# Side-chain choices for an antibody against a Mergibacter septicus RelE/StbE toxin

The target is an mRNA interferase toxin of the RelE/StbE family, part of a type II toxin-antitoxin system in Mergibacter septicus. The binder is an antibody Fv.

Target sequence: MKNESNKVQNYVLSKRFKKDITNLSKSHPEILISKRFTEVFNLLINGKPLPEIYKDHALSGNMQGIRDCHIYNDLILLYEIKEDVISFIRLGSHSELFD

Starting design: VH: QVQLQQSGADLVRPGASVKLSCTASGFTFTKSYMHWVKQRPEQGLEWIGRIYPKNGDTKYAPKFQDKATLTADTSSNTAYLQLSSLTSEDTAVYYCGRDDEIISWGQGTTLTVSS VL: DIVMTQSQKLMSTSVGDRVSITCKASQIVSFLLAWYQQKPGQSPKPLIYLVIMRATGVPDRFTGSGSGTDFTLTINNVQSDDLADYFCLQEFSGSLTFGAGTKLELK

Predicted structure:
Amino acid sequence: MKNESNKVQNYVLSKRFKKDITNLSKSHPEILISKRFTEVFNLLINGKPLPEIYKDHALSGNMQGIRDCHIYNDLILLYEIKEDVISFIRLGSHSELFD
Amino acid sequence: QVQLQQSGADLVRPGASVKLSCTASGFTFTKSYMHWVKQRPEQGLEWIGRIYPKNGDTKYAPKFQDKATLTADTSSNTAYLQLSSLTSEDTAVYYCGRDDEIISWGQGTTLTVSS
Amino acid sequence: DIVMTQSQKLMSTSVGDRVSITCKASQIVSFLLAWYQQKPGQSPKPLIYLVIMRATGVPDRFTGSGSGTDFTLTINNVQSDDLADYFCLQEFSGSLTFGAGTKLELK
Repeated sequence: MKNESNKVQNYVLSKRFKKDITNLSKSHPEILISKRFTEVFNLLINGKPLPEIYKDHALSGNMQGIRDCHIYNDLILLYEIKEDVISFIRLGSHSELFD
Repeated sequence: QVQLQQSGADLVRPGASVKLSCTASGFTFTKSYMHWVKQRPEQGLEWIGRIYPKNGDTKYAPKFQDKATLTADTSSNTAYLQLSSLTSEDTAVYYCGRDDEIISWGQGTTLTVSS
Repeated sequence: DIVMTQSQKLMSTSVGDRVSITCKASQIVSFLLAWYQQKPGQSPKPLIYLVIMRATGVPDRFTGSGSGTDFTLTINNVQSDDLADYFCLQEFSGSLTFGAGTKLELK
């Protein structure tokens, strides 16, 4: 995955992600400006690799094409990259996203 | 559709208090944060505070902590901004706003504080 | 406290031009950034929310972009009806912070 210096990718937000981010802003607004949260989104939007601590990996099965990363141990971002567009799909705990 | 109808223009004397109103329709009033902002031509928009009408929970900007009191009446779907100890610096247009994914603003109330 | 800076107070343009209005945050902010249009004597009208989402009824010639501390409202094919003040708005923990605004006028 070769990054391009100074390139900003276009991104889109899913309907569910808009709800997820809005709910998080009400319950834990400090997370939205935390170092880990802001770093993950800045790196992804700028097409840069995520550090190992975020445990970024591809999902399989019915979620083929979707990537999972851990902003915090129980705060997961589901996203997808097609060409030069990042789709932010879901944001939440393991139970909210997978149960 | 969201509608916020604010009280009409008011002219008051320094030292007095005033209570501005904002009546809401088109959404569940008890479950929406309501903001108040102040606008002066050369000072831009300043956030005063917000209220959650269901339980009356408020948060104020530090500048307005001792100036403004926010209340809500859920029976009439009306939010209120009370301003105390008025001075010429309180002359402004005041907006209420309903917070959702976007903020929908009322039409504004012009307050003039003049001796 | 987060400060939102719009470095251009006034921008002169012509009908048909492309204009970019910027807003810079004093620290990194997330997706709770919006753009509003305000004409004299009127209340603010929403244009963009969550950095990139157009509000209902906003033409697609208005676009939002940016991340981190740097955010941009772009107006393509400027119309005379677009002459107004434009300001960014950031929300954190229920508190609102406004940019000082950028006035767009005709040359």

The site is a largely helical face, where hydrophobic residues such as Ile21, Leu32, Ile33 and Phe41 accompany lysines and a strand carrying Tyr11 and Leu13. The starting design meets it mainly through the light-chain loops. Numbering is sequential along each chain, and residues without a chain label belong to the target.

Every structure and binding outcome here comes from prediction, and none has been measured. Each design is built on the running best and compared with it.

## Glutamate in place of heavy-chain Ile102, glutamine in place of light-chain Met53

This design is predicted to bind better and becomes the running best. In CDR-L2, the methionine lies against Leu13 and Lys18. The glutamine gives up Leu13 but stays against Lys18 and hydrogen-bonds to it, while light-chain Phe31 also loses Leu13. A polar partner plausibly suits the lysine. Neither side chain at the CDR-H3 position makes steady contact, though that replacement may still contribute.

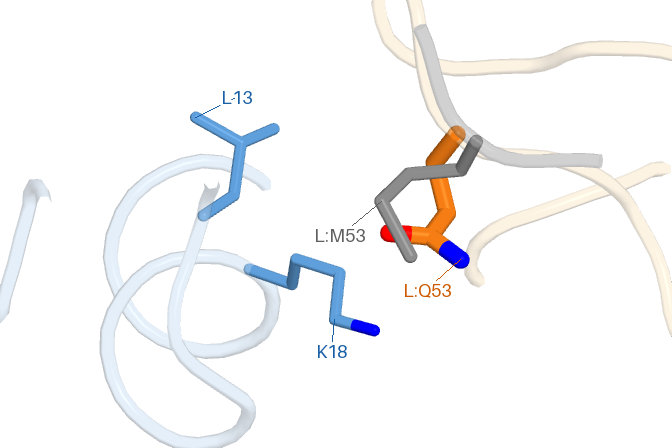
Glutamine in place of light-chain Met53 near Leu13 and Lys18, with the old side chain gray, the new one orange and target residues blue. The close-ups each come from a single predicted structure, whose polar contacts are dashed; the description keeps to bonds found in a majority of the models.

## Proline in place of heavy-chain Asp100, isoleucine in place of light-chain Val51, proline in place of light-chain Ser93

The design underperforms badly in silico, with no reliable pose, and is dropped. In the running best, the aspartate only grazes Lys19 and Thr22, the valine brushes Tyr11, and the serine rests on Pro29. Such modest contacts do not explain the result. Proline restricts the backbone, so a distorted CDR-H3 or CDR-L3 is one possibility.

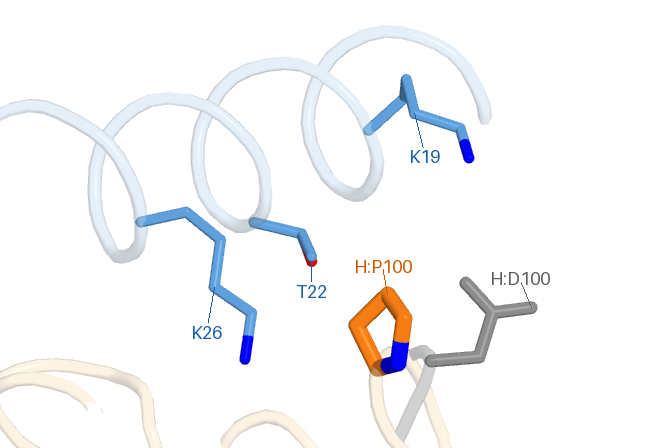
Proline in place of heavy-chain Asp100, laid onto the earlier pose near Lys19, Thr22 and Lys26.

## Lysine, phenylalanine and leucine in place of light-chain Ser30, Leu50 and Phe92

Together these replacements are predicted to be very damaging, and the running best stands. The serine in CDR-L1 hydrogen-bonds to the backbone of Leu32 and touches Phe37. The original leucine in CDR-L2 fits among Leu13, Lys18 and Ile21, and the original phenylalanine in CDR-L3 covers Pro29 and Ile33. No dependable pose emerges. Larger side chains may crowd the first two spots, but the effects cannot be separated.

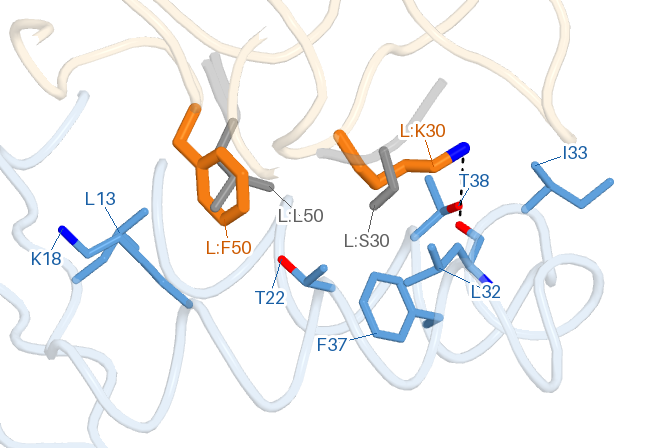
Phenylalanine in place of light-chain Leu50 and lysine in place of light-chain Ser30, with nearby target residues including Leu13, Lys18, Leu32 and Phe37.

## Threonine and leucine in place of light-chain Ile52 and Phe92

Predicted binding is much worse, so neither replacement is kept. The isoleucine in CDR-L2 spans Tyr11 and Leu13, whereas the smaller, more polar threonine reaches only Tyr11. The new leucine holds Ile33 but loses Pro29. Light-chain Gln53 picks up Leu13, which apparently does not make up for thinner hydrophobic packing at two spots.

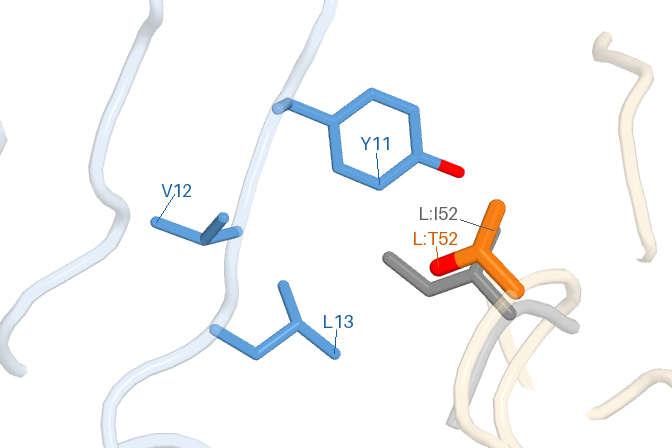
Threonine in place of light-chain Ile52 beside Tyr11, Val12 and Leu13.

## Phenylalanine and alanine in place of light-chain Ser93 and Gly94

This CDR-L3 pair is predicted to be harmful and is set aside. The phenylalanine keeps the serine's contact with Pro29 and adds Glu30, while neither glycine nor alanine steadily touches the target. The contacts do not account for the decline. The loop may need the backbone freedom of glycine, although that is not tested alone.

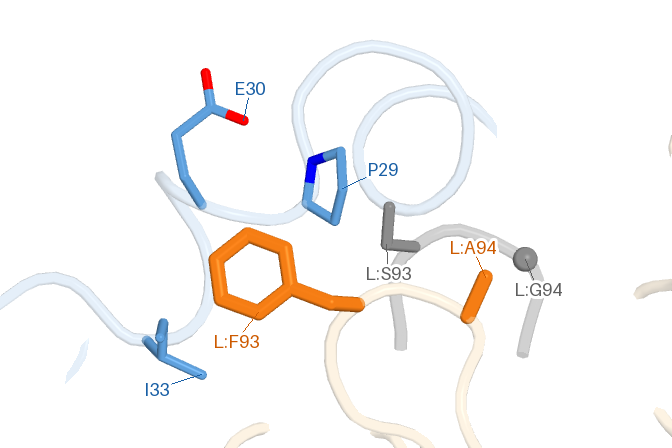
Phenylalanine and alanine in place of light-chain Ser93 and Gly94, near Pro29, Glu30 and Ile33.

## Arginine, leucine and aspartate in place of light-chain Ser30, Ile52 and Ser93

The design is predicted to bind far worse and goes no further. It has no trustworthy pose, so only the old contacts offer clues. Arginine is much longer than the serine that bonds to the Leu32 backbone. Leucine branches differently from the isoleucine on Tyr11 and Leu13, and aspartate could bring negative charge near Glu30 as it replaces the serine on Pro29.

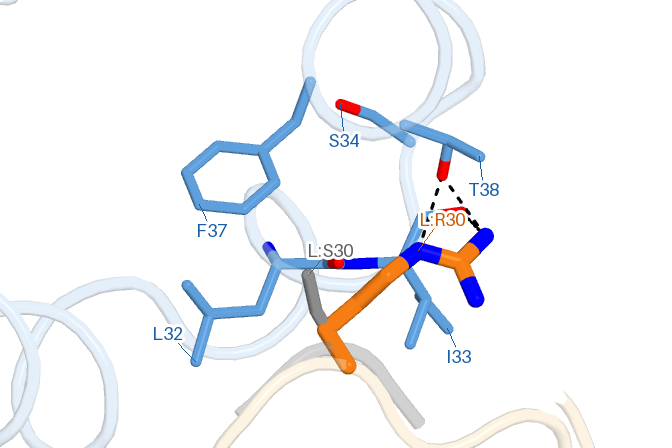
Arginine in place of light-chain Ser30 near Leu32, Ile33, Ser34, Phe37 and Thr38.

## Glutamines in place of heavy-chain Asp99 and Glu101, histidine in place of light-chain Ser30

A large loss in predicted binding leaves the running best unchanged. In CDR-H3, the aspartate forms a salt bridge with Lys26 and the glutamate rests on Thr22. The glutamines remove negative charge facing a lysine-rich helix, and histidine puts a ring where a small hydroxyl meets the Leu32 backbone. Either could explain why the complex cannot be placed reliably.

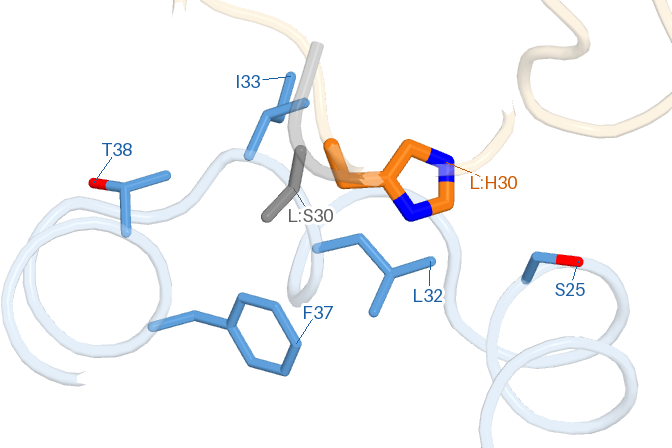
Histidine in place of light-chain Ser30, laid onto the earlier pose near Ser25, Leu32, Ile33 and Phe37.

## Glutamate in place of heavy-chain Asp99, aspartate and phenylalanine in place of light-chain Phe31 and Tyr49

This design underperforms in silico and is not retained. The binder adopts a different pose, in which none of the new side chains makes steady contact. Gone are the salt bridge to Lys26, the framework tyrosine's faint touch on Lys18, and the CDR-L1 ring's packing against Tyr11, Phe17, Ile21, Phe37 and Phe41. A small charged residue is a poor match for that hydrophobic pocket, which may explain the shift.

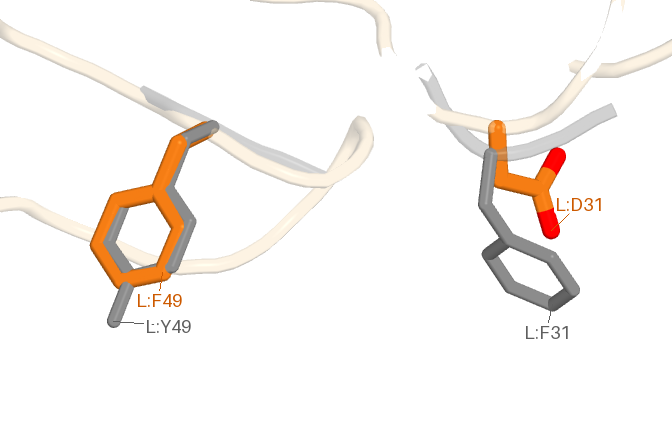
Aspartate and phenylalanine in place of light-chain Phe31 and Tyr49, with the old binder laid onto the new pose and no target residue close enough to draw.

## Aspartate in place of heavy-chain Glu101, threonine in place of light-chain Ile52

The pair is predicted to be strongly damaging and is discarded, with no convincing pose. Aspartate keeps the charge of the glutamate on Thr22 but shortens its reach. Threonine appears in a second poor design, which suggests, without isolating it, that Tyr11 and Leu13 prefer isoleucine's larger nonpolar surface.

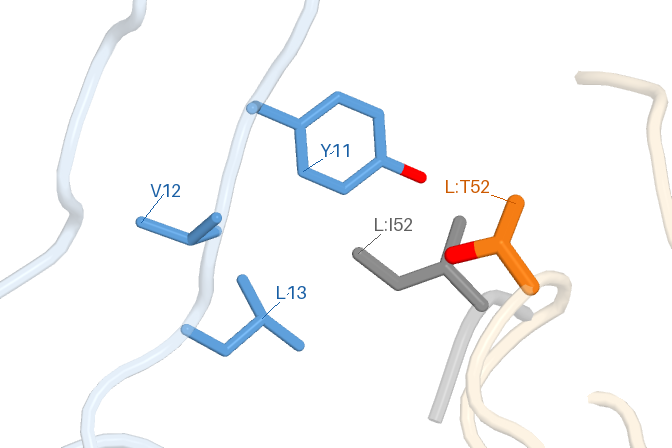
Threonine in place of light-chain Ile52, shown with Tyr11, Val12 and Leu13.

## Glutamate and glutamine in place of heavy-chain Asp99 and Glu101, aspartate in place of light-chain Ile52

The running best stays, as this design is predicted to bind much worse. Its placement is uncertain. The new aspartate would set a charge against Tyr11 and Leu13, where shedding water is costly. The CDR-H3 replacements lengthen the salt-bridge partner of Lys26 and neutralize the residue on Thr22, so they may share the blame.

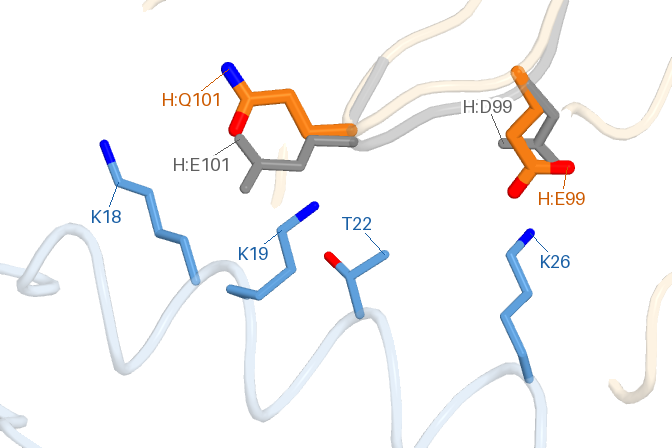
Glutamate and glutamine in place of heavy-chain Asp99 and Glu101, laid onto the earlier pose near Lys18, Lys19, Thr22 and Lys26.

## Glycine in place of heavy-chain Glu101, glycine and leucine in place of light-chain Ser30 and Phe31

In silico, the design underperforms by a wide margin and is abandoned. The glycines remove the side chain on Thr22 and the hydroxyl that can bond to the Leu32 backbone. Leucine is hydrophobic, but may fill the aromatic pocket less well than phenylalanine. Without a credible pose, these remain inferences.

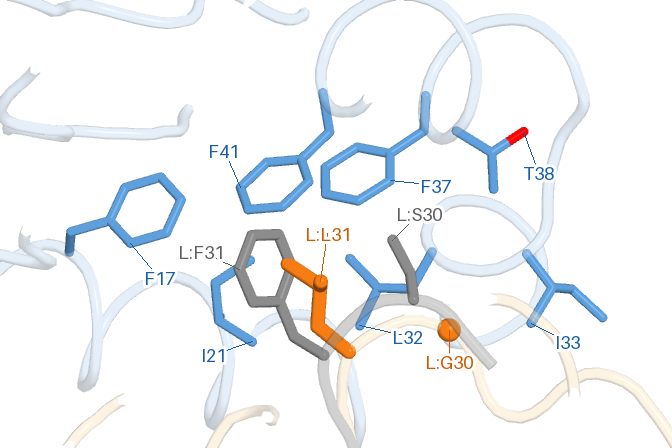
Glycine and leucine in place of light-chain Ser30 and Phe31, among target residues including Ile21, Leu32, Phe37 and Phe41.

## Aspartate in place of heavy-chain Glu101, serine in place of light-chain Phe31

These replacements are predicted to be very harmful and are not carried forward. No well-defined complex results. Serine would leave the pocket around Ile21, Phe37 and Phe41 largely empty, fitting the idea that it needs a large ring. The shortened acid near Thr22 is also a suspect, having appeared in another poor design.

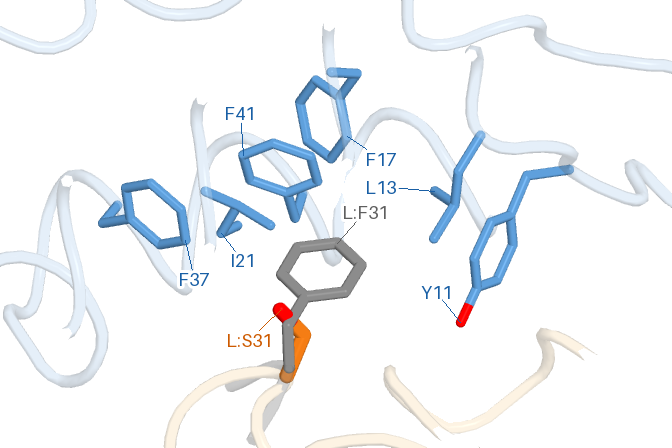
Serine in place of light-chain Phe31, laid onto the earlier pose among Tyr11, Leu13, Phe17, Ile21, Phe37 and Phe41.

## Glutamine in place of heavy-chain Asp99, threonine in place of light-chain Ser93

Predicted binding falls sharply, the pose is unresolved, and the running best holds. Threonine adds only a methyl group to the serine on Pro29, while glutamine cannot form the salt bridge to Lys26. The lost charge is a plausible cause, though the earlier glutamate designs suggest that charge alone may not suffice there.

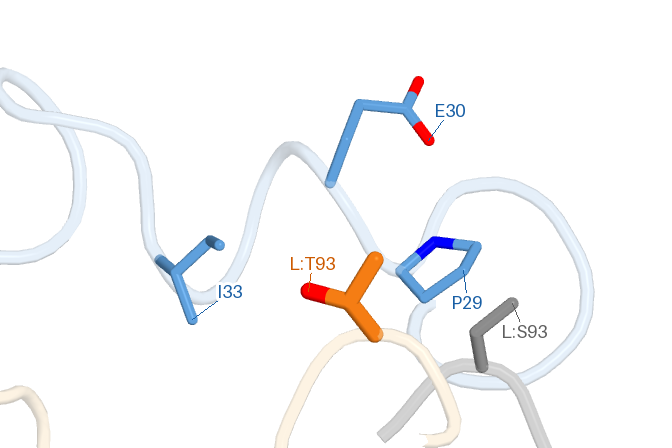
Threonine in place of light-chain Ser93 near Pro29, Glu30 and Ile33.

## Arginine, leucine and phenylalanine in place of light-chain Glu91, Phe92 and Ser93

This design is predicted to bind far better and becomes the running best. The aromatic ring moves one step along CDR-L3: the leucine keeps Pro29 but releases Ile33, and the new phenylalanine covers Pro29, Glu30 and Ile33. Both replacements appeared separately in poorer designs, so their value probably depends on their neighbors.

The arginine gives up the glutamate's salt bridge to Lys26 and makes no steady contact, so its role is unexplained. Elsewhere, heavy-chain Asp99 gains a backbone hydrogen bond with Lys26, heavy-chain Glu101 reaches Lys18, light-chain Ile28 trades Thr38 for Ile33, and light-chain Phe31 loses Phe17.

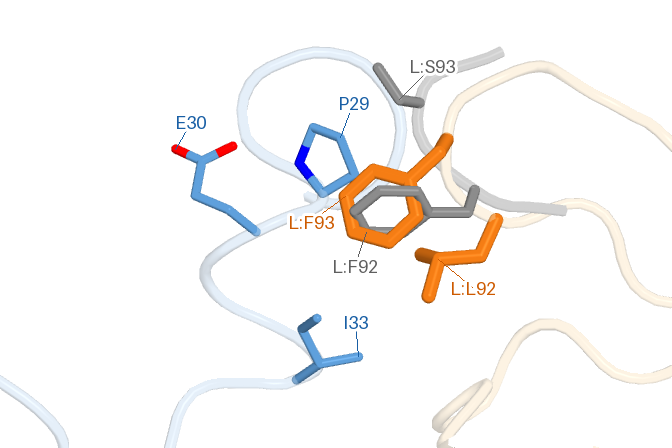
Leucine and phenylalanine in place of light-chain Phe92 and Ser93, beside Pro29, Glu30 and Ile33.

## Asparagine in place of heavy-chain Asp100, tyrosine and arginine in place of light-chain Val51 and Ile52

The set is predicted to be highly damaging and is left behind, with no reliable placement. The aspartate only skims Thr22 and Lys26, and the valine skims Tyr11, but the isoleucine lies along Tyr11, Val12 and Leu13. A long, charged arginine seems ill suited to that strand, and the bulky tyrosine may add crowding.

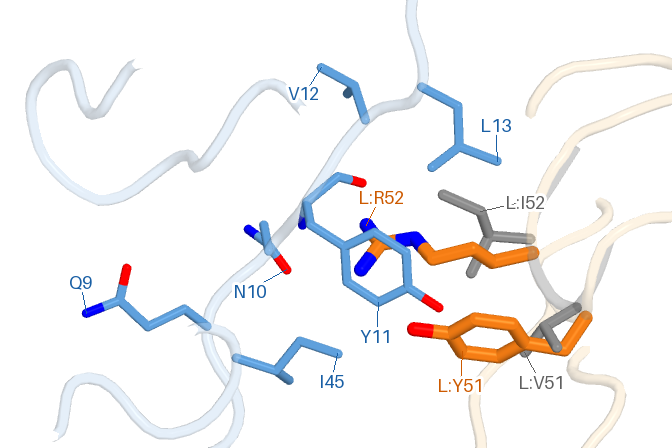
Tyrosine and arginine in place of light-chain Val51 and Ile52, laid onto the earlier pose near Tyr11, Val12, Leu13 and Ile45.

## Isoleucine, glutamate and proline in place of light-chain Val51, Gln53 and Ser95

The design outperforms the running best in silico and succeeds it. The glutamate turns the glutamine's hydrogen bond with Lys18 into a salt bridge and also packs against Leu13. That charge pairing is the most visible explanation, though it is not isolated. The isoleucine, like valine, just brushes Tyr11, and neither serine nor proline steadily touches the target.

Heavy-chain Tyr33 gains Lys26 and heavy-chain Glu101 gains Lys19. Heavy-chain Asp99 loses its backbone hydrogen bond with Lys26, and light-chain Phe93 loses Glu30.

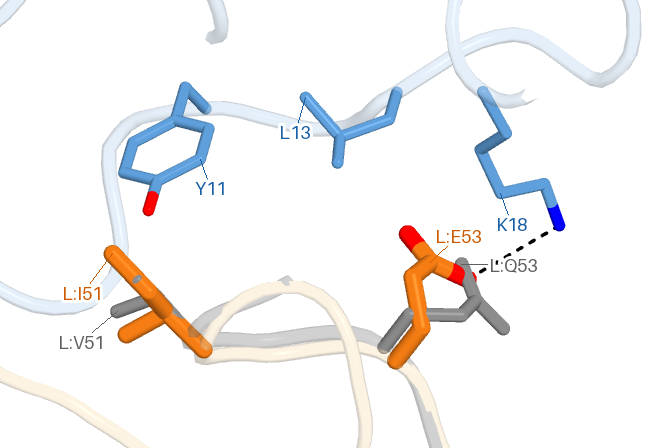
Isoleucine and glutamate in place of light-chain Val51 and Gln53, near Tyr11, Leu13 and Lys18.

## The resulting design and what the target wants

This last design is the overall best, with a confidently modelled interface and far better predicted binding than the start. It carries heavy-chain Glu102 and light-chain Ile51, Glu53, Arg91, Leu92, Phe93 and Pro95.

Final design: VH: QVQLQQSGADLVRPGASVKLSCTASGFTFTKSYMHWVKQRPEQGLEWIGRIYPKNGDTKYAPKFQDKATLTADTSSNTAYLQLSSLTSEDTAVYYCGRDDEEISWGQGTTLTVSS VL: DIVMTQSQKLMSTSVGDRVSITCKASQIVSFLLAWYQQKPGQSPKPLIYLIIERATGVPDRFTGSGSGTDFTLTINNVQSDDLADYFCLQRLFGPLTFGAGTKLELK

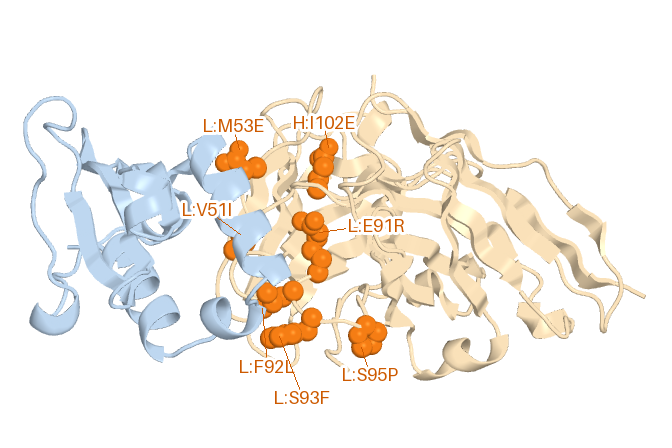
The whole final complex, with the target pale blue, the binder pale orange and side chains that differ from the start as orange spheres.

The predictions favor a hydrophobic center supplied by the light chain. Light-chain Phe31 sets a ring among Tyr11, Ile21, Phe37 and Phe41, light-chain Leu50 covers Leu13, Lys18 and Ile21, and light-chain Ile52 lies on Tyr11 and Leu13. The small hydroxyl of light-chain Ser30 suits the Leu32 backbone. Around Pro29, Leu32 and Ile33, light-chain Leu92 and Phe93 are favored together, in company with light-chain Arg91, although that arginine ends up near the like charge of Lys26.

At the lysines, the predictions favor acids: light-chain Glu53 pairs with Lys18, heavy-chain Asp99 pairs with Lys26, and heavy-chain Glu101 lies against Lys18 and Lys19. Light-chain Tyr49 adds a hydrogen bond to Lys18.

They argue against shrinking light-chain Phe31, enlarging or removing the side chain of light-chain Ser30, exchanging light-chain Ile52 even for leucine, and altering heavy-chain Asp99, Asp100 or Glu101. Every design combines replacements, so these preferences rest on recurring patterns and modelled contacts, with no single replacement tested alone.